# Shaping a minibinder against a Selenomonas acetyltransferase

A leucine flanked by a histidine and a tyrosine stands out near the C-terminus of the target, UDP-4-amino-4,6-dideoxy-N-acetyl-beta-L-altrosamine N-acetyltransferase from Selenomonas. The surrounding site includes a helix bearing leucines and basic residues, and a loop that mixes aspartates with hydrophobic side chains. All structures and binding effects described here are computed, not measured, and may be mistaken.

Target sequence: MLKHGKYSLHPIRQEDLSTLLEWRNSERIASEMLTSHEITWEEHEAWFQRLRRHDPLRHFVFCYEDRAISYMGFSDWDEENKRCSSSSYIGAVTDVPIDAGLFVDYLGLEYIFSRTEINKVWSYVFAHNKRAYKLNLLLGYKEEGYLRQHFLQHGEFQDVHVIGILRSEWQREKERLDHLYGGAEV

Starting binder, 70 residues: MLNKDKNGAHFEVLKKLVKEYVDKIVSIFLRHEKEGTLTEENQEHFKLQFEYLGDSVKEEIEYIKRLAEK

Predicted complex (target, then binder):
Amino acid sequence: MLKHGKYSLHPIRQEDLSTLLEWRNSERIASEMLTSHEITWEEHEAWFQRLRRHDPLRHFVFCYEDRAISYMGFSDWDEENKRCSSSSYIGAVTDVPIDAGLFVDYLGLEYIFSRTEINKVWSYVFAHNKRAYKLNLLLGYKEEGYLRQHFLQHGEFQDVHVIGILRSEWQREKERLDHLYGGAEV
Amino acid sequence: MLNKDKNGAHFEVLKKLVKEYVDKIVSIFLRHEKEGTLTEENQEHFKLQFEYLGDSVKEEIEYIKRLAEK
Repeated sequence: MLKHGKYSLHPIRQEDLSTLLEWRNSERIASEMLTSHEITWEEHEAWFQRLRRHDPLRHFVFCYEDRAISYMGFSDWDEENKRCSSSSYIGAVTDVPIDAGLFVDYLGLEYIFSRTEINKVWSYVFAHNKRAYKLNLLLGYKEEGYLRQHFLQHGEFQDVHVIGILRSEWQREKERLDHLYGGAEV
Repeated sequence: MLNKDKNGAHFEVLKKLVKEYVDKIVSIFLRHEKEGTLTEENQEHFKLQFEYLGDSVKEEIEYIKRLAEK
């Protein structure tokens, strides 16, 4: 378990499944998918068993004051090239601090660069998602590309930013952020 | 306004969260100013934090409006 102030990150546990399912089936998350069918408990539990067998310690729940508020996960795991992709979302819809997204990614990066041999974390960010792009800039991610009409989402083609951060860059950025936010927990 | 009491509650929560965020970053800024540790890089970081706040508020307002239009 990793912590920063009132925030914490822990691997997905059996007791987290109902909350994760509620988020997946919630209007806020489902409205971004428009064609999603409601996920059954059986489908969701099968998904969790696959994660436990094949992707241990790559999928997490992020908490504020012990209340689960976000999912964080790592995919596209490439042991040879020492890189992976990341994704996260805020699942909770009430009483989520505005800086929660910064710290879920802060703890995710600290986990990956302190506990694994991964050298690079990369991500796609939709061009229309200016908030997420700025959030990644606050963490020190760098733009590596812009992919035109890369995804078809809800009947419309979407551009994406390709962003990334290296182990050596995170070592410096973490030090800067820790110095800057040294009184943030108060 | 289609659900006045429900929309009012959502905006009160948003107002509280905005105040908490602003109070936090202003407190950090003032501490660094007093200590003489406010670098140019840190000033740019605070500017980006306010831009991030603006986008966060815009997204939440749009979400609240979608709830009212169902």

The binder's first helix runs past target residues I98, D99, L180 and Y181, while its second also covers the target helix from K130 to L138. Each candidate is made from the current lead, the best design so far, and compared with it.

## The second helix

The first candidate carries Y63T, replacing a binder tyrosine that only grazes target R28 and V93. Once Y63T is introduced, the predicted interaction with the target weakens. T63 makes no lasting contact, although binder S56 gains a hydrogen bond to target R131. The ring may contribute more than its light contacts suggest.

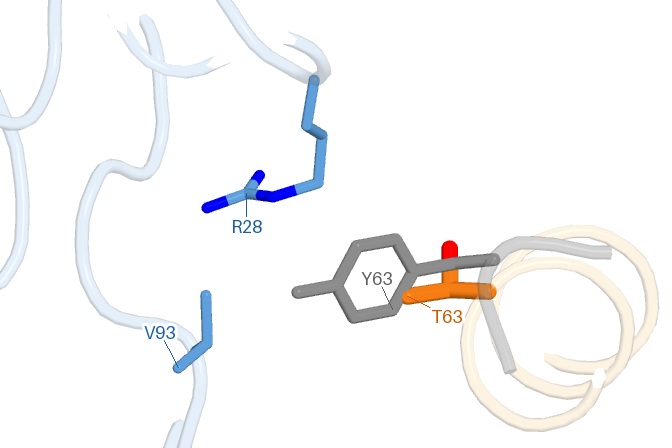
Y63T near target R28 and V93, with the old side chain gray, the new one orange and target residues blue. Each close-up shows one of several predicted models, with close polar atoms joined by dashes; the text follows the consensus of the predictions, so the two can differ.

The next candidate combines L48Y/D55V/S56D/E59R. Binder L48 rests against target K134, L137 and L138, and S56 brushes target I98 and R131. Binder D55 and E59 form salt bridges with target K134 and R131, respectively. In this variant, predicted recognition of the target is far poorer, and no reliable bound arrangement emerges. Removing acidic partners from a basic patch is a plausible cause, but the four mutations cannot be separated here.

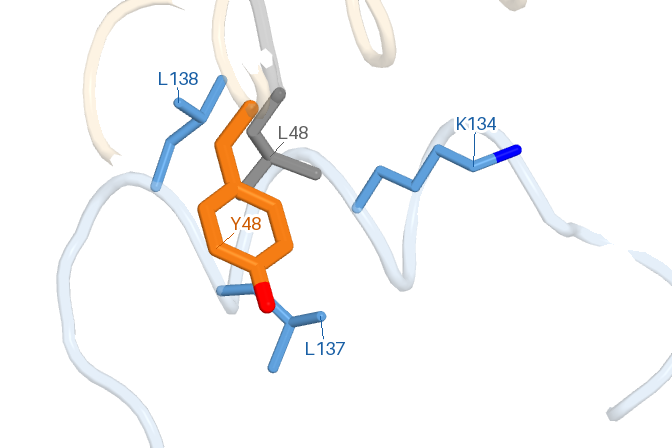
L48Y beside target K134, L137 and L138, with the variant superimposed on the earlier design's pose.

Another candidate takes L48Y alone, changing the same leucine beside target K134, L137 and L138. If only L48Y is introduced, the predicted verdict for binding is severe impairment. Of those partners, Y48 keeps only L138, and binder Y52 and D55 lose some packing too. A rigid, polar-tipped ring probably fits poorly where leucine nestles among aliphatic groups.

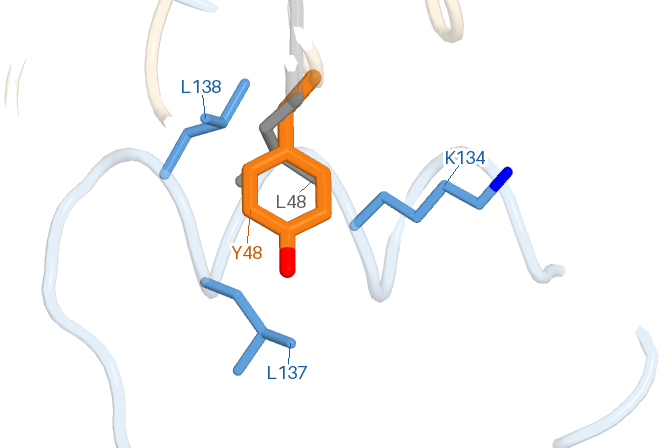
L48Y with target K134, L137 and L138.

## Around the target's C-terminal helix

H45Q replaces a binder histidine that lies against target L138 and L180 and hydrogen bonds to target R176 and Y181. In the model, H45Q appears highly detrimental to binding. Q45 merely skims the surface and does not reproduce the hydrogen bonds. Glutamine is also polar, but it seems unable to match a ring that fills space while holding its polar atoms in place.

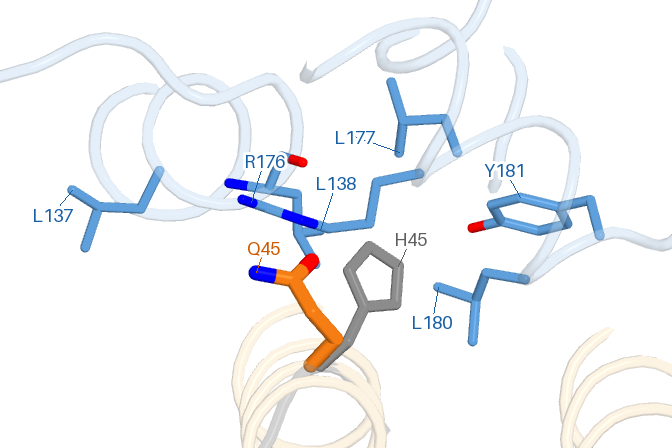
H45Q among target L138, R176, L180 and Y181.

On the first helix, I28Y enlarges a residue that touches target L180, Y181 and A184. The mutation is predicted to render the binder less potent at binding than the current lead. Y28 hydrogen bonds to the backbone of target Y181, but binder H45 loses its bond to that residue, and binder H32 its bond to the target L180 backbone. The larger ring may unsettle its neighbors.

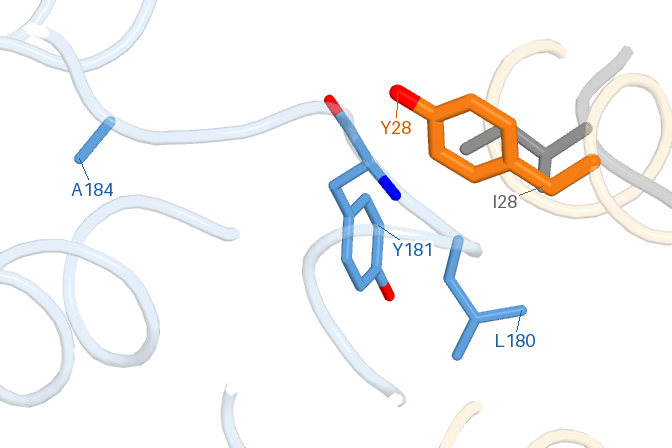
I28Y beside target L180, Y181 and A184.

H45Y returns to the binder histidine that links target R176 and Y181. Once H45Y is introduced, the modelled interaction weakens. Y45 lies against target L138, R176, L177 and L180 without the histidine's hydrogen bonds. The loss is smaller than with glutamine, suggesting that a ring preserves part of the job, while the rest needs histidine's polar geometry.

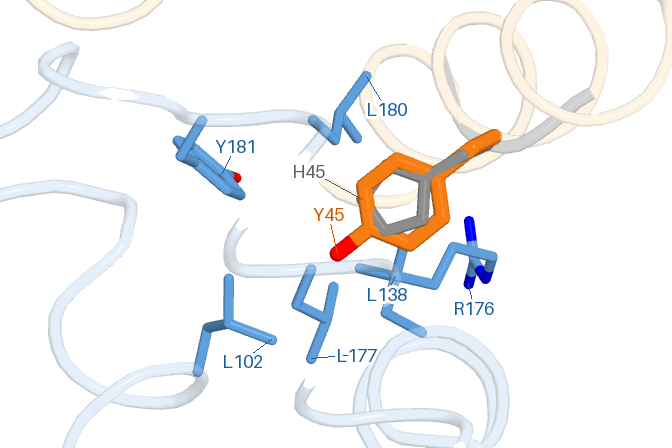
H45Y among target L138, R176, L177, L180 and Y181.

Q43I changes a second-helix residue with no persistent target contact. In the Q43I variant, predicted recognition is essentially intact. I43 also stays clear of the target, which probably explains the tolerance. Elsewhere, binder R31 gains a hydrogen bond to the target backbone as binder H32 loses one.

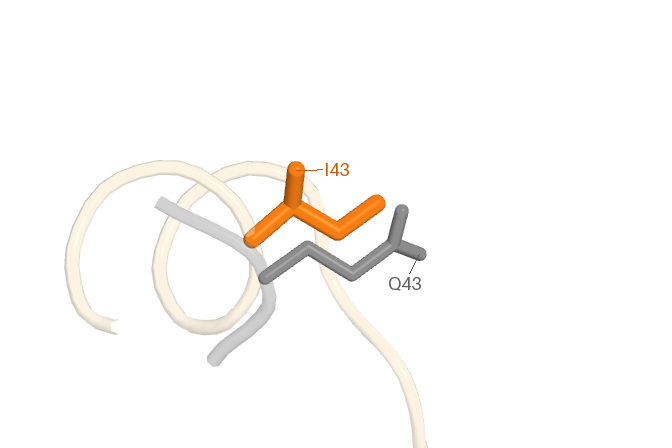
Q43I, with no target residue near enough to be drawn.

N42F replaces a binder asparagine that leans on target L180. If N42F is introduced, the computed verdict is impairment. F42 still meets that leucine, but binder H32 loses both its packing and its backbone hydrogen bond there. The phenyl ring may displace a useful neighbor without supplying anything in return.

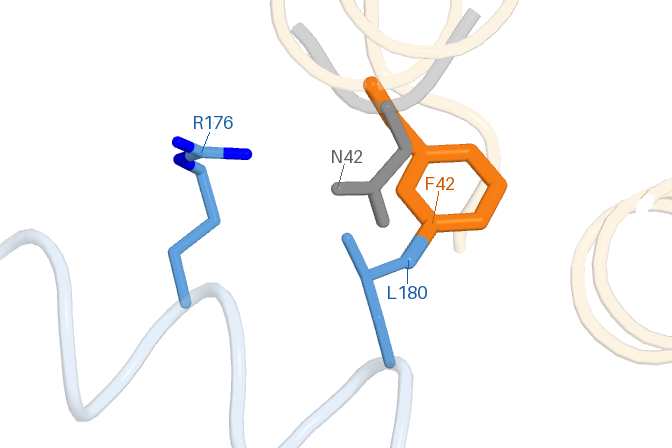
N42F near target R176 and L180.

E41A/N42H/L48F/R66K spans the second helix. Binder E41 forms a salt bridge with target R176, N42 touches target L180, L48 meets target K134, L137 and L138, and R66 has no steady partner. The combination appears detrimental to predicted binding. A41 loses the salt bridge, F48 loses target L137, and K66 remains free, while H42 gains a hydrogen bond to target H179. The losses may outweigh that gain, though no single mutation can be blamed. The starting design remains the current lead.

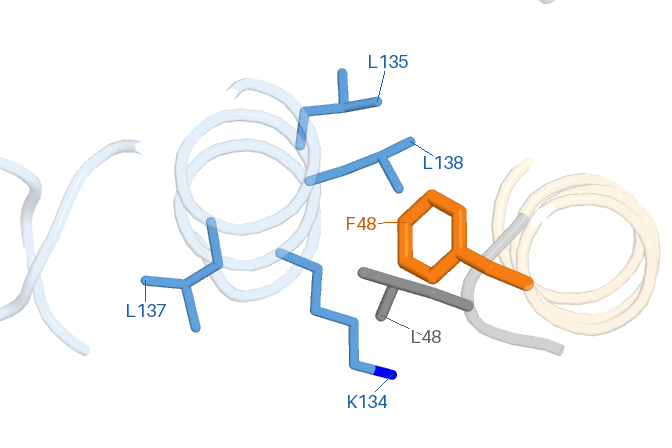
L48F, from the combined candidate, with target K134, L135, L137 and L138.

## The target's acidic loop

V13D alters a first-helix valine in glancing contact with target D95. It is predicted to make the binder more potent at binding than the current lead, and it is carried forward. D13 settles against target T94 and hydrogen bonds to the backbone of target D95, while binder K16 gains a salt bridge to that same aspartate. These gains apparently outweigh the cost of bringing negative charges together: an acidic residue still offers a backbone amide that a carboxylate can use.

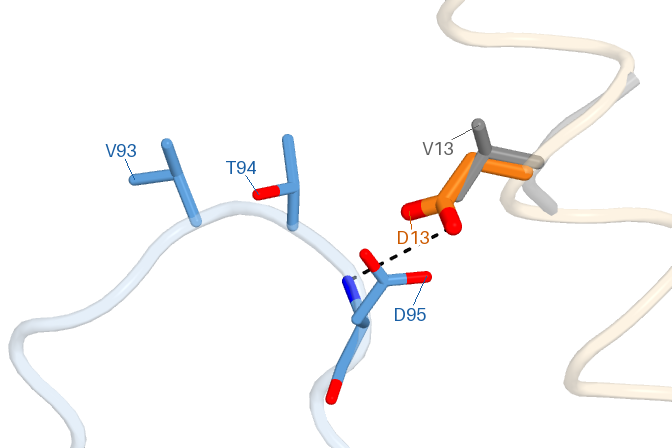
V13D beside target V93, T94 and D95.

## The rim at target H179 to Y181

N42Y puts tyrosine in place of the binder asparagine beside target L180. Once N42Y is introduced, the predicted interaction strengthens, and this candidate becomes the current lead. Y42 lies against target H179 and L180 and hydrogen bonds to H179, while binder H32 keeps its contacts. The contrast with phenylalanine points to the hydroxyl, although that earlier candidate also lacks V13D.

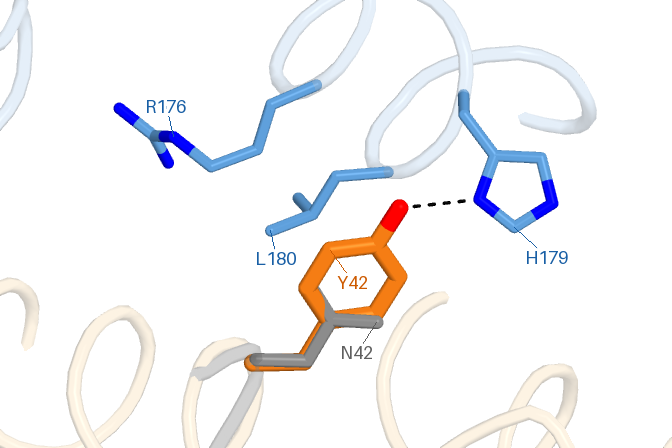
N42Y with target R176, H179 and L180.

H10L/I28L/Q49A/G54A involves both helices. Binder H10 brushes target T94, and I28 contacts target L180, Y181 and A184. Binder Q49 touches target L138 and hydrogen bonds to target Y181, while G54 has no regular partner. In this variant, predicted recognition is better, and all four mutations join the current lead.

L28 rests on target Y181, L10 and A49 make only faint contact, and A54 has no steady contact. Binder H45 gains packing against target Y181 and binder H32 a bond to the target H179 backbone, though binder E41 loses its salt bridge to target R176. Alanine favors helices, especially relative to glycine, so a steadier helix or subtle repacking could be responsible. The credit belongs to the group.

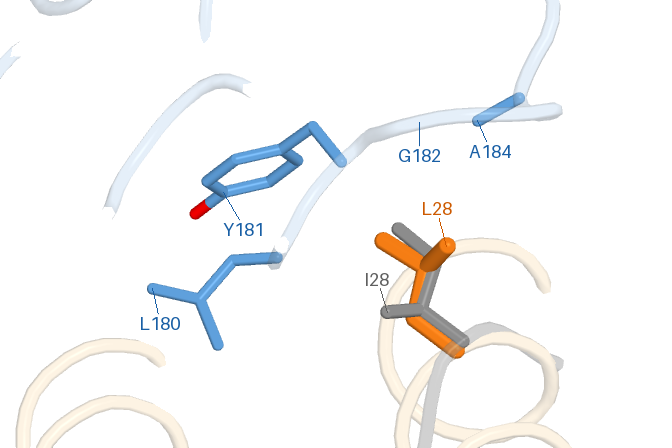
I28L, from the combined candidate, near target L180, Y181, G182 and A184.

Y42F removes only the hydroxyl from the binder tyrosine that hydrogen bonds to target H179 and touches target L180. If Y42F is introduced, the expected verdict is severe impairment. The complex cannot be modelled with confidence, so the contacts of F42 are unknown. The result supports the inference that an aromatic ring here needs its polar tip.

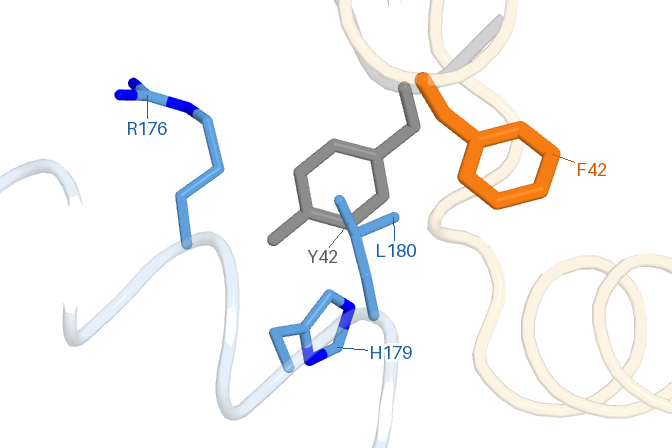
Y42F with target R176, H179 and L180.

Y42N swaps that same tyrosine, lying across target H179 and L180, for the original asparagine. Y42N appears detrimental to modelled binding. N42 retains target L180 but loses H179, presumably because it is too short to reach. Tyrosine stays in the current lead.

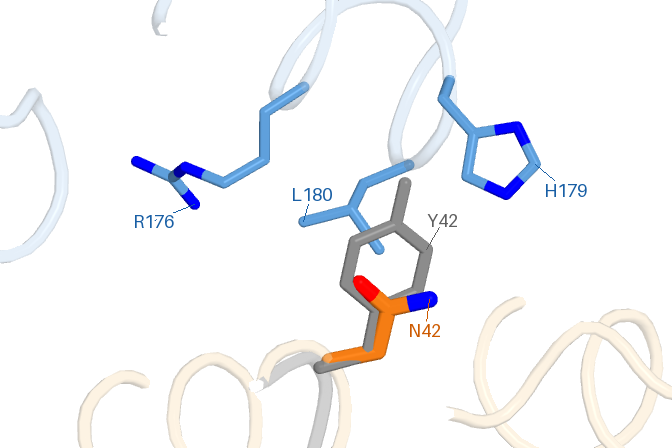
Y42N with target R176, H179 and L180.

## The binder's N-terminal edge

N7L changes a residue early in the first helix that has no sustained target contact. The mutation is predicted to leave the binder about as potent at binding as the current lead. L7 likewise stays off the target, which probably accounts for the result, and the mutation is not kept.

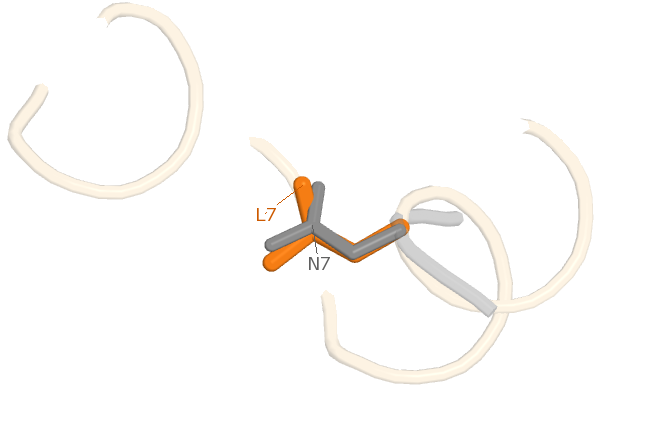
N7L, with no target residue close enough to appear.

## The whole interface

The best design overall carries H10L/V13D/I28L/N42Y/Q49A/G54A. It is predicted to bind far better than the starting design, and its interface is modelled with confidence.

Final sequence: MLNKDKNGALFEDLKKLVKEYVDKIVSLFLRHEKEGTLTEEYQEHFKLAFEYLADSVKEEIEYIKRLAEK

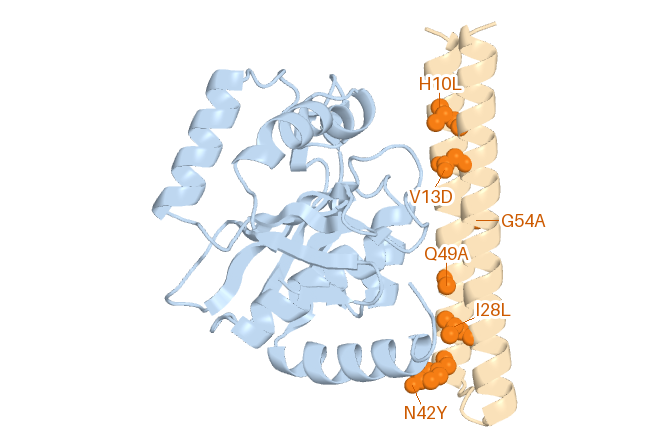
The final complex, with the target pale blue, the binder pale orange and side chains that differ from the start as orange spheres.

The predictions favor a closely fitted hydrophobic center bordered by well-placed polar groups. Binder position 48 suits leucine, against target K134, L137 and L138. Position 45 suits histidine, which combines packing with hydrogen bonds to target R176 and Y181. Position 42 suits tyrosine, reaching target H179, and position 13 suits aspartate, engaging the backbone of target D95. Tyrosine is preferred to threonine at position 63, beside target R28. Binder L10, L28, A49 and A54 are favored as a set.

In the modelled complex, binder L17, Y21, Y52 and L53 also surround target I98. Binder K16 and K24 pair with target D95 and D99, and binder D55 and E59 with target K134 and R131, although none of these binder residues is varied alone.

The predictions argue against tyrosine at binder positions 28, 45 and 48, glutamine at 45 and phenylalanine at 42, and show little to gain from hydrophobic replacements at the noncontacting positions 7 and 43. Around target L180, they favor added bulk where it brings a hydrogen bond and leaves the existing ones intact.